Scientist: The target is a YozE SAM-like domain-containing protein from Bacteroidota, possibly just one domain of it: MDSIVEVLNSIKQRPAMYIGRDSISCLKAFLDGWYFRNPTGVVDTDVMNKFQDWTEKKYSTKSSKSWSDILLYNSQDESKALELFFKDFDEFIDNHKLDG

The starting binder is a nanobody: QVQLVESGGGLVQAGGSLRLSCAASRSDSHLLRVGWYRQAPGKQRELVADISLFGKTTYADSVKGRFTIARDNAKNTAYLQMNSLKPEDTAVYYCNAVVLSEDIEDLWGQGTQVTVSS

The two are predicted to dock like this:
Amino acid sequence: MDSIVEVLNSIKQRPAMYIGRDSISCLKAFLDGWYFRNPTGVVDTDVMNKFQDWTEKKYSTKSSKSWSDILLYNSQDESKALELFFKDFDEFIDNHKLDG
Amino acid sequence: QVQLVESGGGLVQAGGSLRLSCAASRSDSHLLRVGWYRQAPGKQRELVADISLFGKTTYADSVKGRFTIARDNAKNTAYLQMNSLKPEDTAVYYCNAVVLSEDIEDLWGQGTQVTVSS
């Protein structure tokens, strides 16, 4: 898997295979480990930093909470938060496209 | 610099089919979201179809059931299959995509002419 895009697509199709269970906390831990082992992932890190900023704006939070904690707080469930992540990430990408 | 390259346009008889392709010019870039727009002479550009990063599709009412958008992430390419073409589908078709390269960019292709003769 060469990029964050490929990794996320694989996880969405088969979460249990890649992250063990349907859990946003497991996704966050997986991505943190993946970045740690991928020193050339500066572009992928920038994407997730932009997603963090976008998530803070969407949920009106100024806290030091990660995107995963923000979504978990708003969903109150690990599995529902994971579903919300994929919905929100799609929306985040879609917003780069609107009326440029 | 990353560019979007469209192909597959041309002249076709009504009832025929064409397949448009949109590819990023660099192999180290990734199509995140891809949409097809069209503009006929004297008309405003309109959305035809789009596909999200995770595969959610949207179609204009005028093309539902006739056009299919798909993506092949391994080839960094998106496709618009256009079946049962009508003269009113005649337009310049533009690929618009959000692309990940050195940064996230919203890019437009130069357009490809589709002409459907009666």

How does it sit?

Colleague: Mostly against helices, though every structure and binding effect here is computed rather than measured. Numbering is sequential along each chain. In CDR2, the binder's F54 nestles among target L8, N9, K12, F86, F89 and D90, with L53 against target V5 and F89. In CDR1, L32 meets target V5 and I93, while R33 pairs with target D94. CDR3 reaches target V47, K50, H96 and K97.

Scientist: For the opening round, tell me whether R33I/L53I affects binding.

Colleague: It seems to: predicted binding weakens. Isoleucine cannot keep R33's salt bridge to target D94, and at 53 it moves the side-chain branch closer to the backbone, beside target V5 and F89. No reliable pose emerges, so the cause is unclear. The start remains the running best.

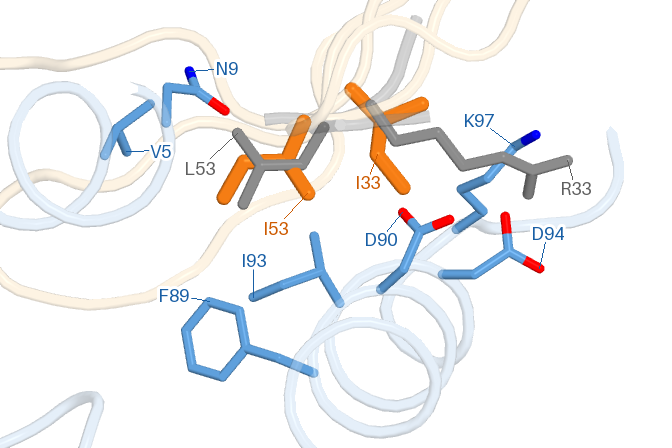
L53I and R33I near target V5, F89 and D94, with old side chains gray, new ones orange and target residues blue. Each close-up shows one of several predicted models, with close polar atoms joined by dashes; the discussion ignores those that don't recur across predictions.

Scientist: Describe the binding consequence of L53H/F54L.

Colleague: Decline, as predicted. Histidine brings polarity to the binder's greasy contact with target V5 and F89, while leucine removes the ring lying against target F86 and F89. Either could matter, but the variant's placement is uncertain.

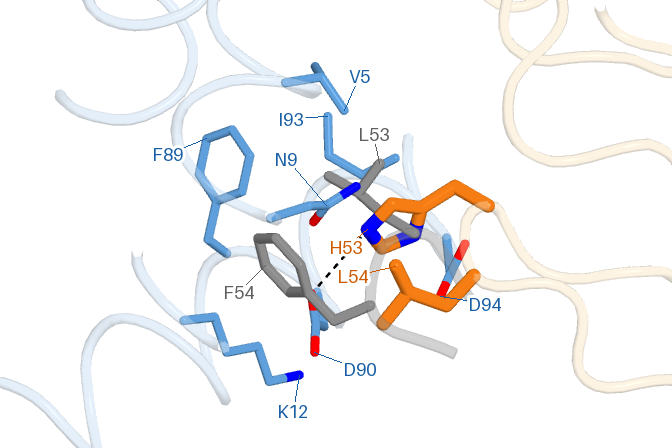
L53H and F54L near target V5, K12, F89 and D90.

Scientist: Before I put F54Y/V98L on the order sheet, does it hurt binding?

Colleague: Yes, predicted binding suffers badly. Tyrosine adds a hydroxyl to the binder's closely surrounded F54, and leucine enlarges V98, which rests on target I93, H96 and K97. Crowding is plausible at either site, though there is no dependable structure to check.

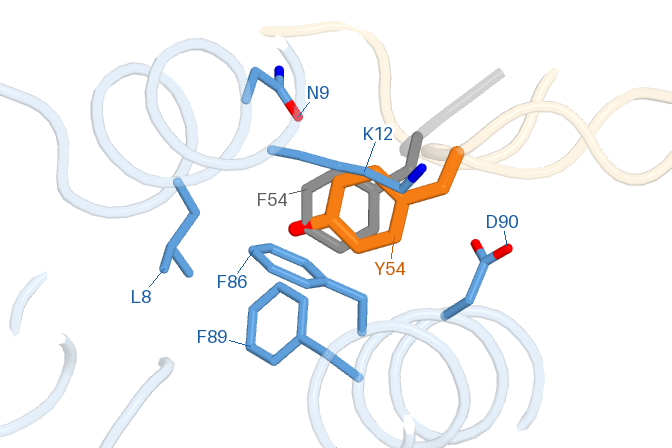
F54Y among target L8, N9, K12, F86, F89 and D90.

Scientist: Characterise the effect of N96L/L100M.

Colleague: Unfavourable: modelled binding suffers. The binder's N96 hydrogen-bonds to target K97, whereas leucine finds no lasting partner. Methionine at 100 leaves target V47 for V5 and V43. The binder's R33 gains a hydrogen bond to the backbone of target D94 and moves clear of K97's like charge, but V98 loses target I93 and D103 loses its salt bridge to target K50. The losses apparently outweigh the gains.

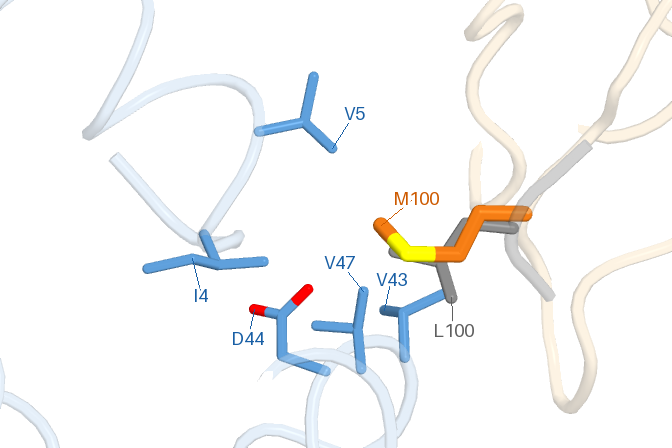
L100M near target V5, V43 and V47.

Scientist: Tell me whether N96W/L100I affects binding.

Colleague: It doesn't appear to, in the predictions. Tryptophan trades the hydrogen bond to target K97 for packing against it, and isoleucine keeps the hydrophobic contact with target V47. The binder's L53 backbone gains a bond to target N9 and its N73 reaches target V5, while D106 lets go of target K97. The exchanges seem to balance, and we keep the start.

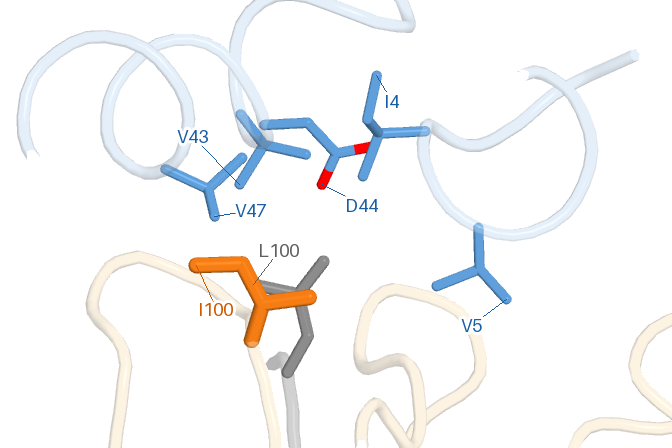
L100I near target V43, D44 and V47.

Scientist: A verdict on L32Y/F54Y?

Colleague: Decline, and the predicted drop is large. The binder's L32 against target V5 and I93 becomes a bulky ring, and F54 again gains a hydroxyl. Both could disturb hydrophobic packing, but the complex is too uncertain to tell.

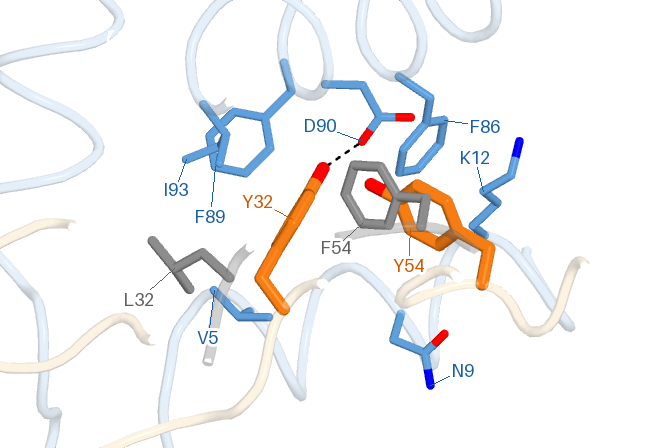
F54Y and L32Y near target V5, F86, F89 and I93.

Scientist: Would R33K/F54E hurt binding if I ordered it?

Colleague: Yes, severely, by prediction. Lysine keeps the binder's positive charge near target D94, but glutamate puts an acid where a ring met target L8, F86 and F89, close to acidic D90. I suspect the glutamate, although it isn't tested alone and no convincing pose forms.

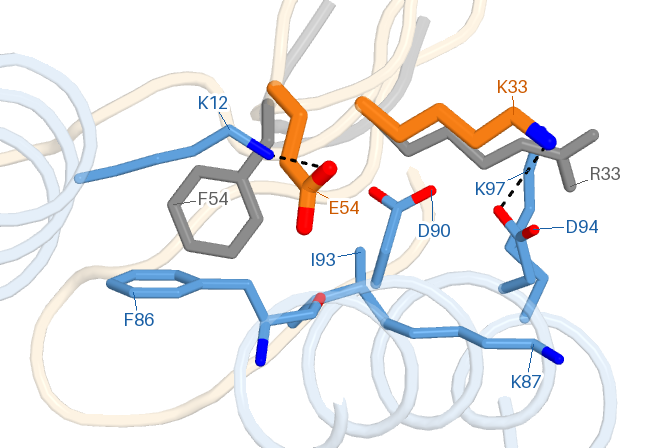
F54E and R33K near target K12, F86, D90 and D94.

Scientist: How would you characterise L53I/D106N?

Colleague: Favourable: predicted binding improves. The binder's I53 keeps target V5 and F89 and adds packing on D90 and I93, while its backbone hydrogen bond switches from D90 to N9. D106 only leaned on target K97; neutral asparagine also hydrogen-bonds to the backbone of H96 and K97. The binder's D50 gains a salt bridge to target K97 as well. Broader packing and new polar bonds may both contribute, and the pair enters the running best.

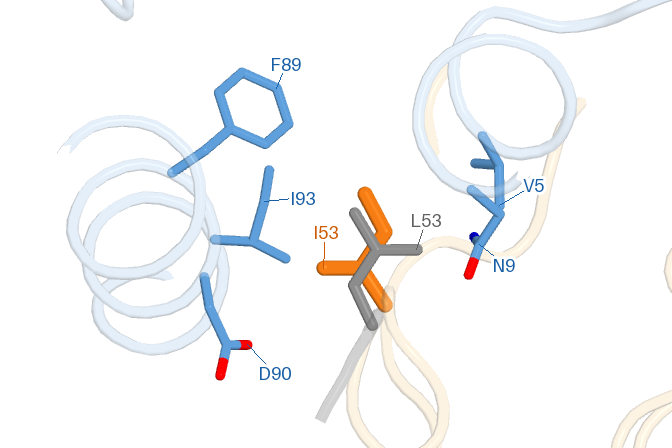
L53I beside target V5, N9, F89, D90 and I93.

Scientist: Tell me whether adding S29A/E102P affects binding.

Colleague: It seems to: computed binding improves, and both edits carry forward. The contacts don't explain it. Binder position 29 has no stable partner either way, and 102 only grazes target V43 and D46. The binder even loses V98's packing on target K97 and N106's bond to that residue's backbone. Proline might stiffen CDR3, or removing an acid near target D46 might ease repulsion.

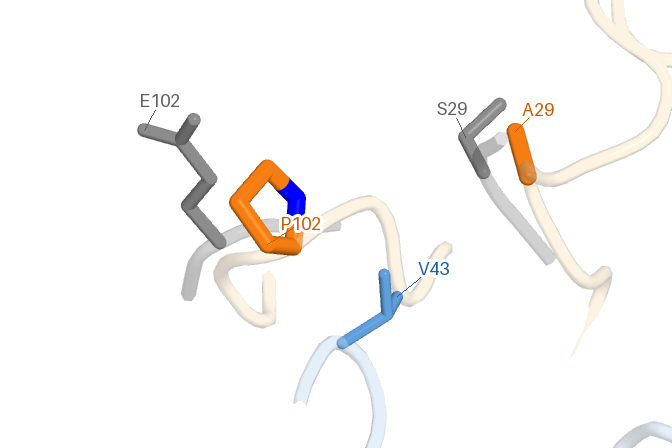
E102P and S29A, with target V43.

Scientist: Sum up L31F/R33S.

Colleague: Decline, a steep one in the model. Binder position 31 only brushes target V5 with either side chain. R33 packs on target D94 and K97 and forms a salt bridge with D94, whereas little serine scarcely reaches I93 and K97. The binder's V98 and N106 recover their contacts with target K97, to no avail. Lost bulk or charge at 33 may be responsible, though F31 cannot be excluded.

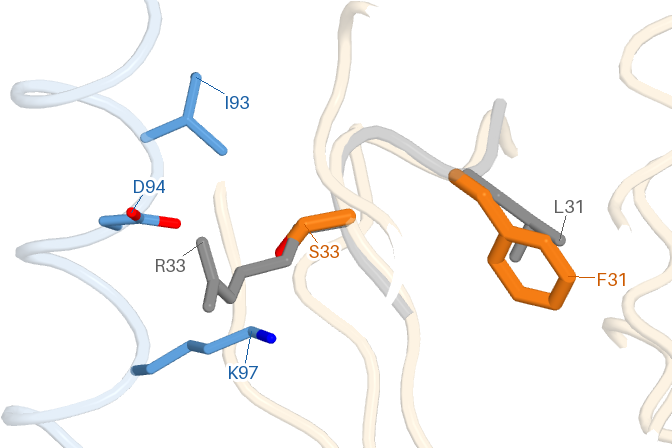
R33S and L31F, with target I93, D94 and K97.

Scientist: Before S52I/I104D goes on the order sheet, does it hurt?

Colleague: Yes, it is expected to bind far more weakly. The binder's S52, now just skimming target D90, becomes bulky and nonpolar. Its I104 packs on target K50 and H96, and aspartate would give up that hydrophobic surface, even with a lysine nearby to pair with. Without a trustworthy pose, these remain possibilities.

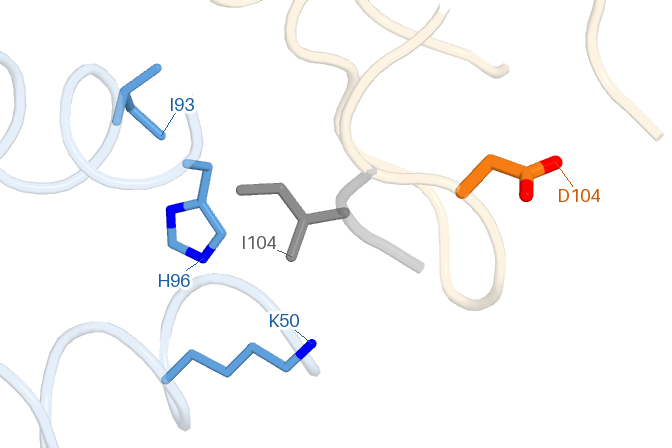
I104D near target K50, I93 and H96, with the variant laid onto the earlier design's pose.

Scientist: Characterise H30A/F54R for me.

Colleague: Strongly unfavourable in the predictions. Alanine removes the binder's H30 ring from target S3. Arginine at 54 could in principle pair with target D90, but it brings charge into a partly hydrophobic site next to positive K12. That may be costly, though the model cannot settle on a placement.

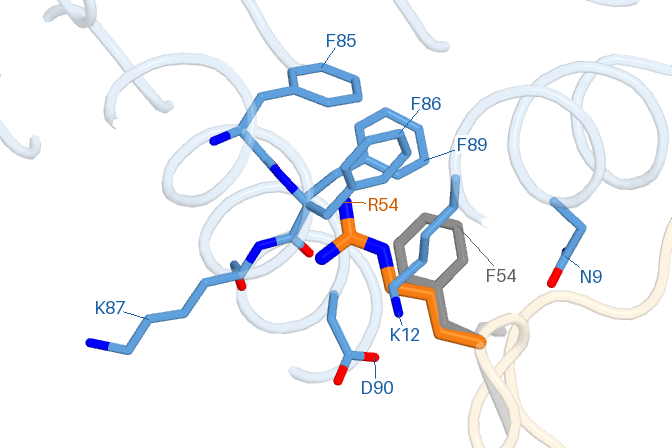
F54R near target K12, F86, F89 and D90, with the variant laid onto the earlier design's pose.

Scientist: Does R33I/K56R affect how the binder binds?

Colleague: It seems to: predicted binding improves, and this becomes the running best. The binder's I33 gives up the salt bridge to target D94 but packs on I93, D94 and K97, with no positive charge to oppose K97. Where the binder's K56 hardly reached target D90, arginine bridges both D90 and D94. The binder's V98 loses target I93.

Scientist: Yet R33I/L53I was predicted to weaken the start, and now we have both.

Colleague: Their surroundings differ. R56 plausibly takes over pairing with target D94, freeing binder position 33 for packing. That would also fit the serine variant, which had neither the bulk nor a replacement salt bridge, but no variant isolates the effect.

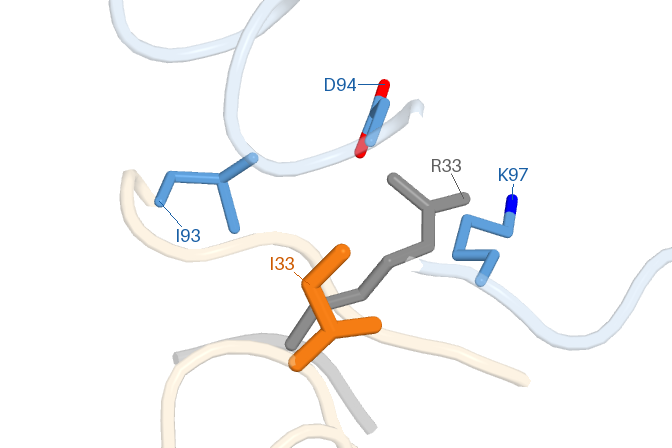
R33I against target I93, D94 and K97.

Scientist: Give me a verdict on F54R/P102H.

Colleague: Decline, predicted to be large. Arginine again displaces the binder's ring from target L8, F86 and F89, while histidine removes proline's backbone constraint near target V43 and D46. No credible complex results. F54R has now fared badly with different partners, which makes it the likelier cause.

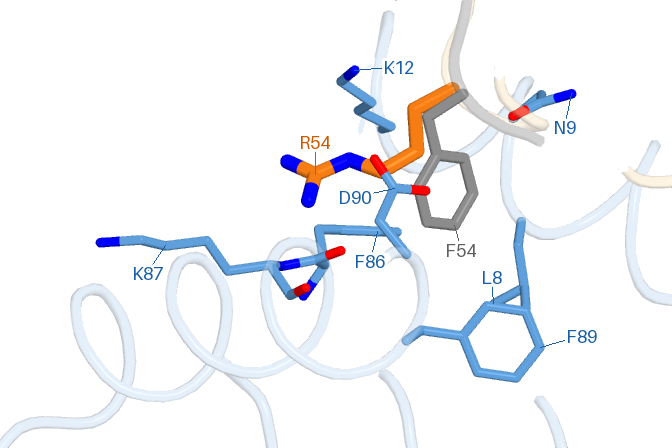
F54R among target L8, K12, F86, F89 and D90.

Scientist: If I order L100Y/S101R, does binding suffer?

Colleague: Yes, heavily, according to the model. The binder's L100 now rests on target V43, D44 and V47, where tyrosine may be too large. S101 has only a glancing contact with target V43. Arginine might seem suited to the nearby acids, but no well-defined pose supports that.

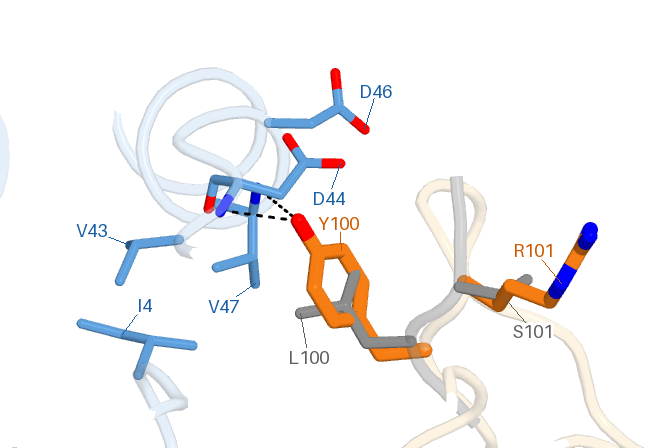
L100Y and S101R near target V43, D44, D46 and V47.

Scientist: Characterise the effect of R56T/N106S.

Colleague: Unfavourable: computed binding falls sharply. Threonine cannot make the binder's R56 salt bridges to target D90 and D94. Serine may be too short to replace N106, which bonds to the backbone of target H96 and lies against L98. The binding geometry is unresolved, so I cannot divide the blame.

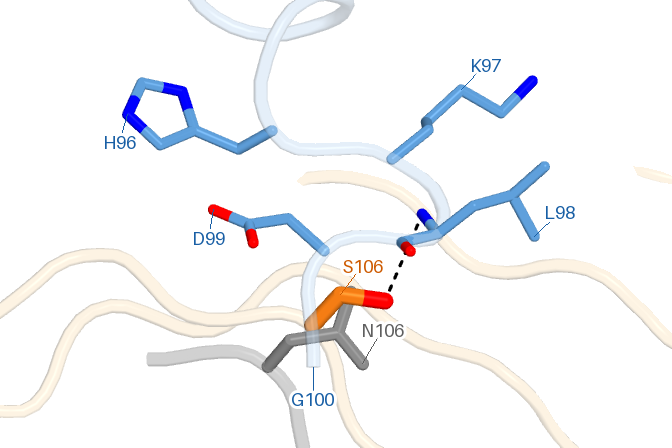
N106S near target H96, K97 and L98.

Scientist: Tell me whether F54S/L100G affects binding.

Colleague: It seems to: predicted binding weakens greatly. The edits strip the binder's hydrophobic side chains from separate patches, one around target F86 and F89, the other around V43 and V47. Lost packing is a natural inference, although no reliable pose is available.

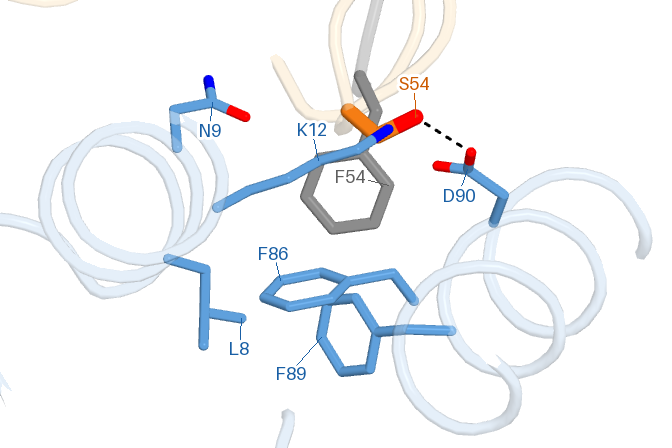
F54S among target L8, N9, K12, F86, F89 and D90.

Scientist: Which design comes out best overall?

Colleague: The one carrying S29A/R33I/L53I/K56R/E102P/D106N, with a confidently modelled interface and far better predicted binding than the start: QVQLVESGGGLVQAGGSLRLSCAASRSDAHLLIVGWYRQAPGKQRELVADISIFGRTTYADSVKGRFTIARDNAKNTAYLQMNSLKPEDTAVYYCNAVVLSPDIENLWGQGTQVTVSS

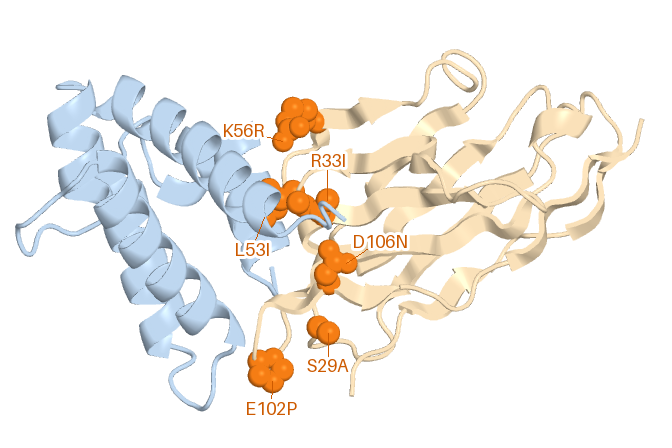
The whole final complex, with the target pale blue, the binder pale orange and side chains that differ from the start as orange spheres.

Scientist: So what does this target want from a binder?

Colleague: The predictions favour phenylalanine at binder position 54, set among target L8, N9, K12, F86, F89 and D90. Every variant replacing it fares worse, though always alongside another edit. Around it they favour aliphatic side chains: binder I53 on target V5, F89 and I93, with L32 and I33 also on I93.

They also favour complementary charges, with binder R56 against target D90 and D94, and binder D50 against target K97. In CDR3, they favour a medium aliphatic residue at 100 on target V47, hydrophobic V98 and I104 against target H96, and asparagine at 106 bonding to that histidine's backbone. Binder A29 and P102 accompany a predicted gain without an evident contact to explain it.

The predictions argue against charged, small or hydroxyl-bearing replacements at binder position 54, and against leaving target D94 without a positive partner. More tentatively, they discourage tyrosine at 32 or 100, glycine at 100 and an acid at 104. Since the edits come in pairs, these preferences are best read in the context of their neighbours.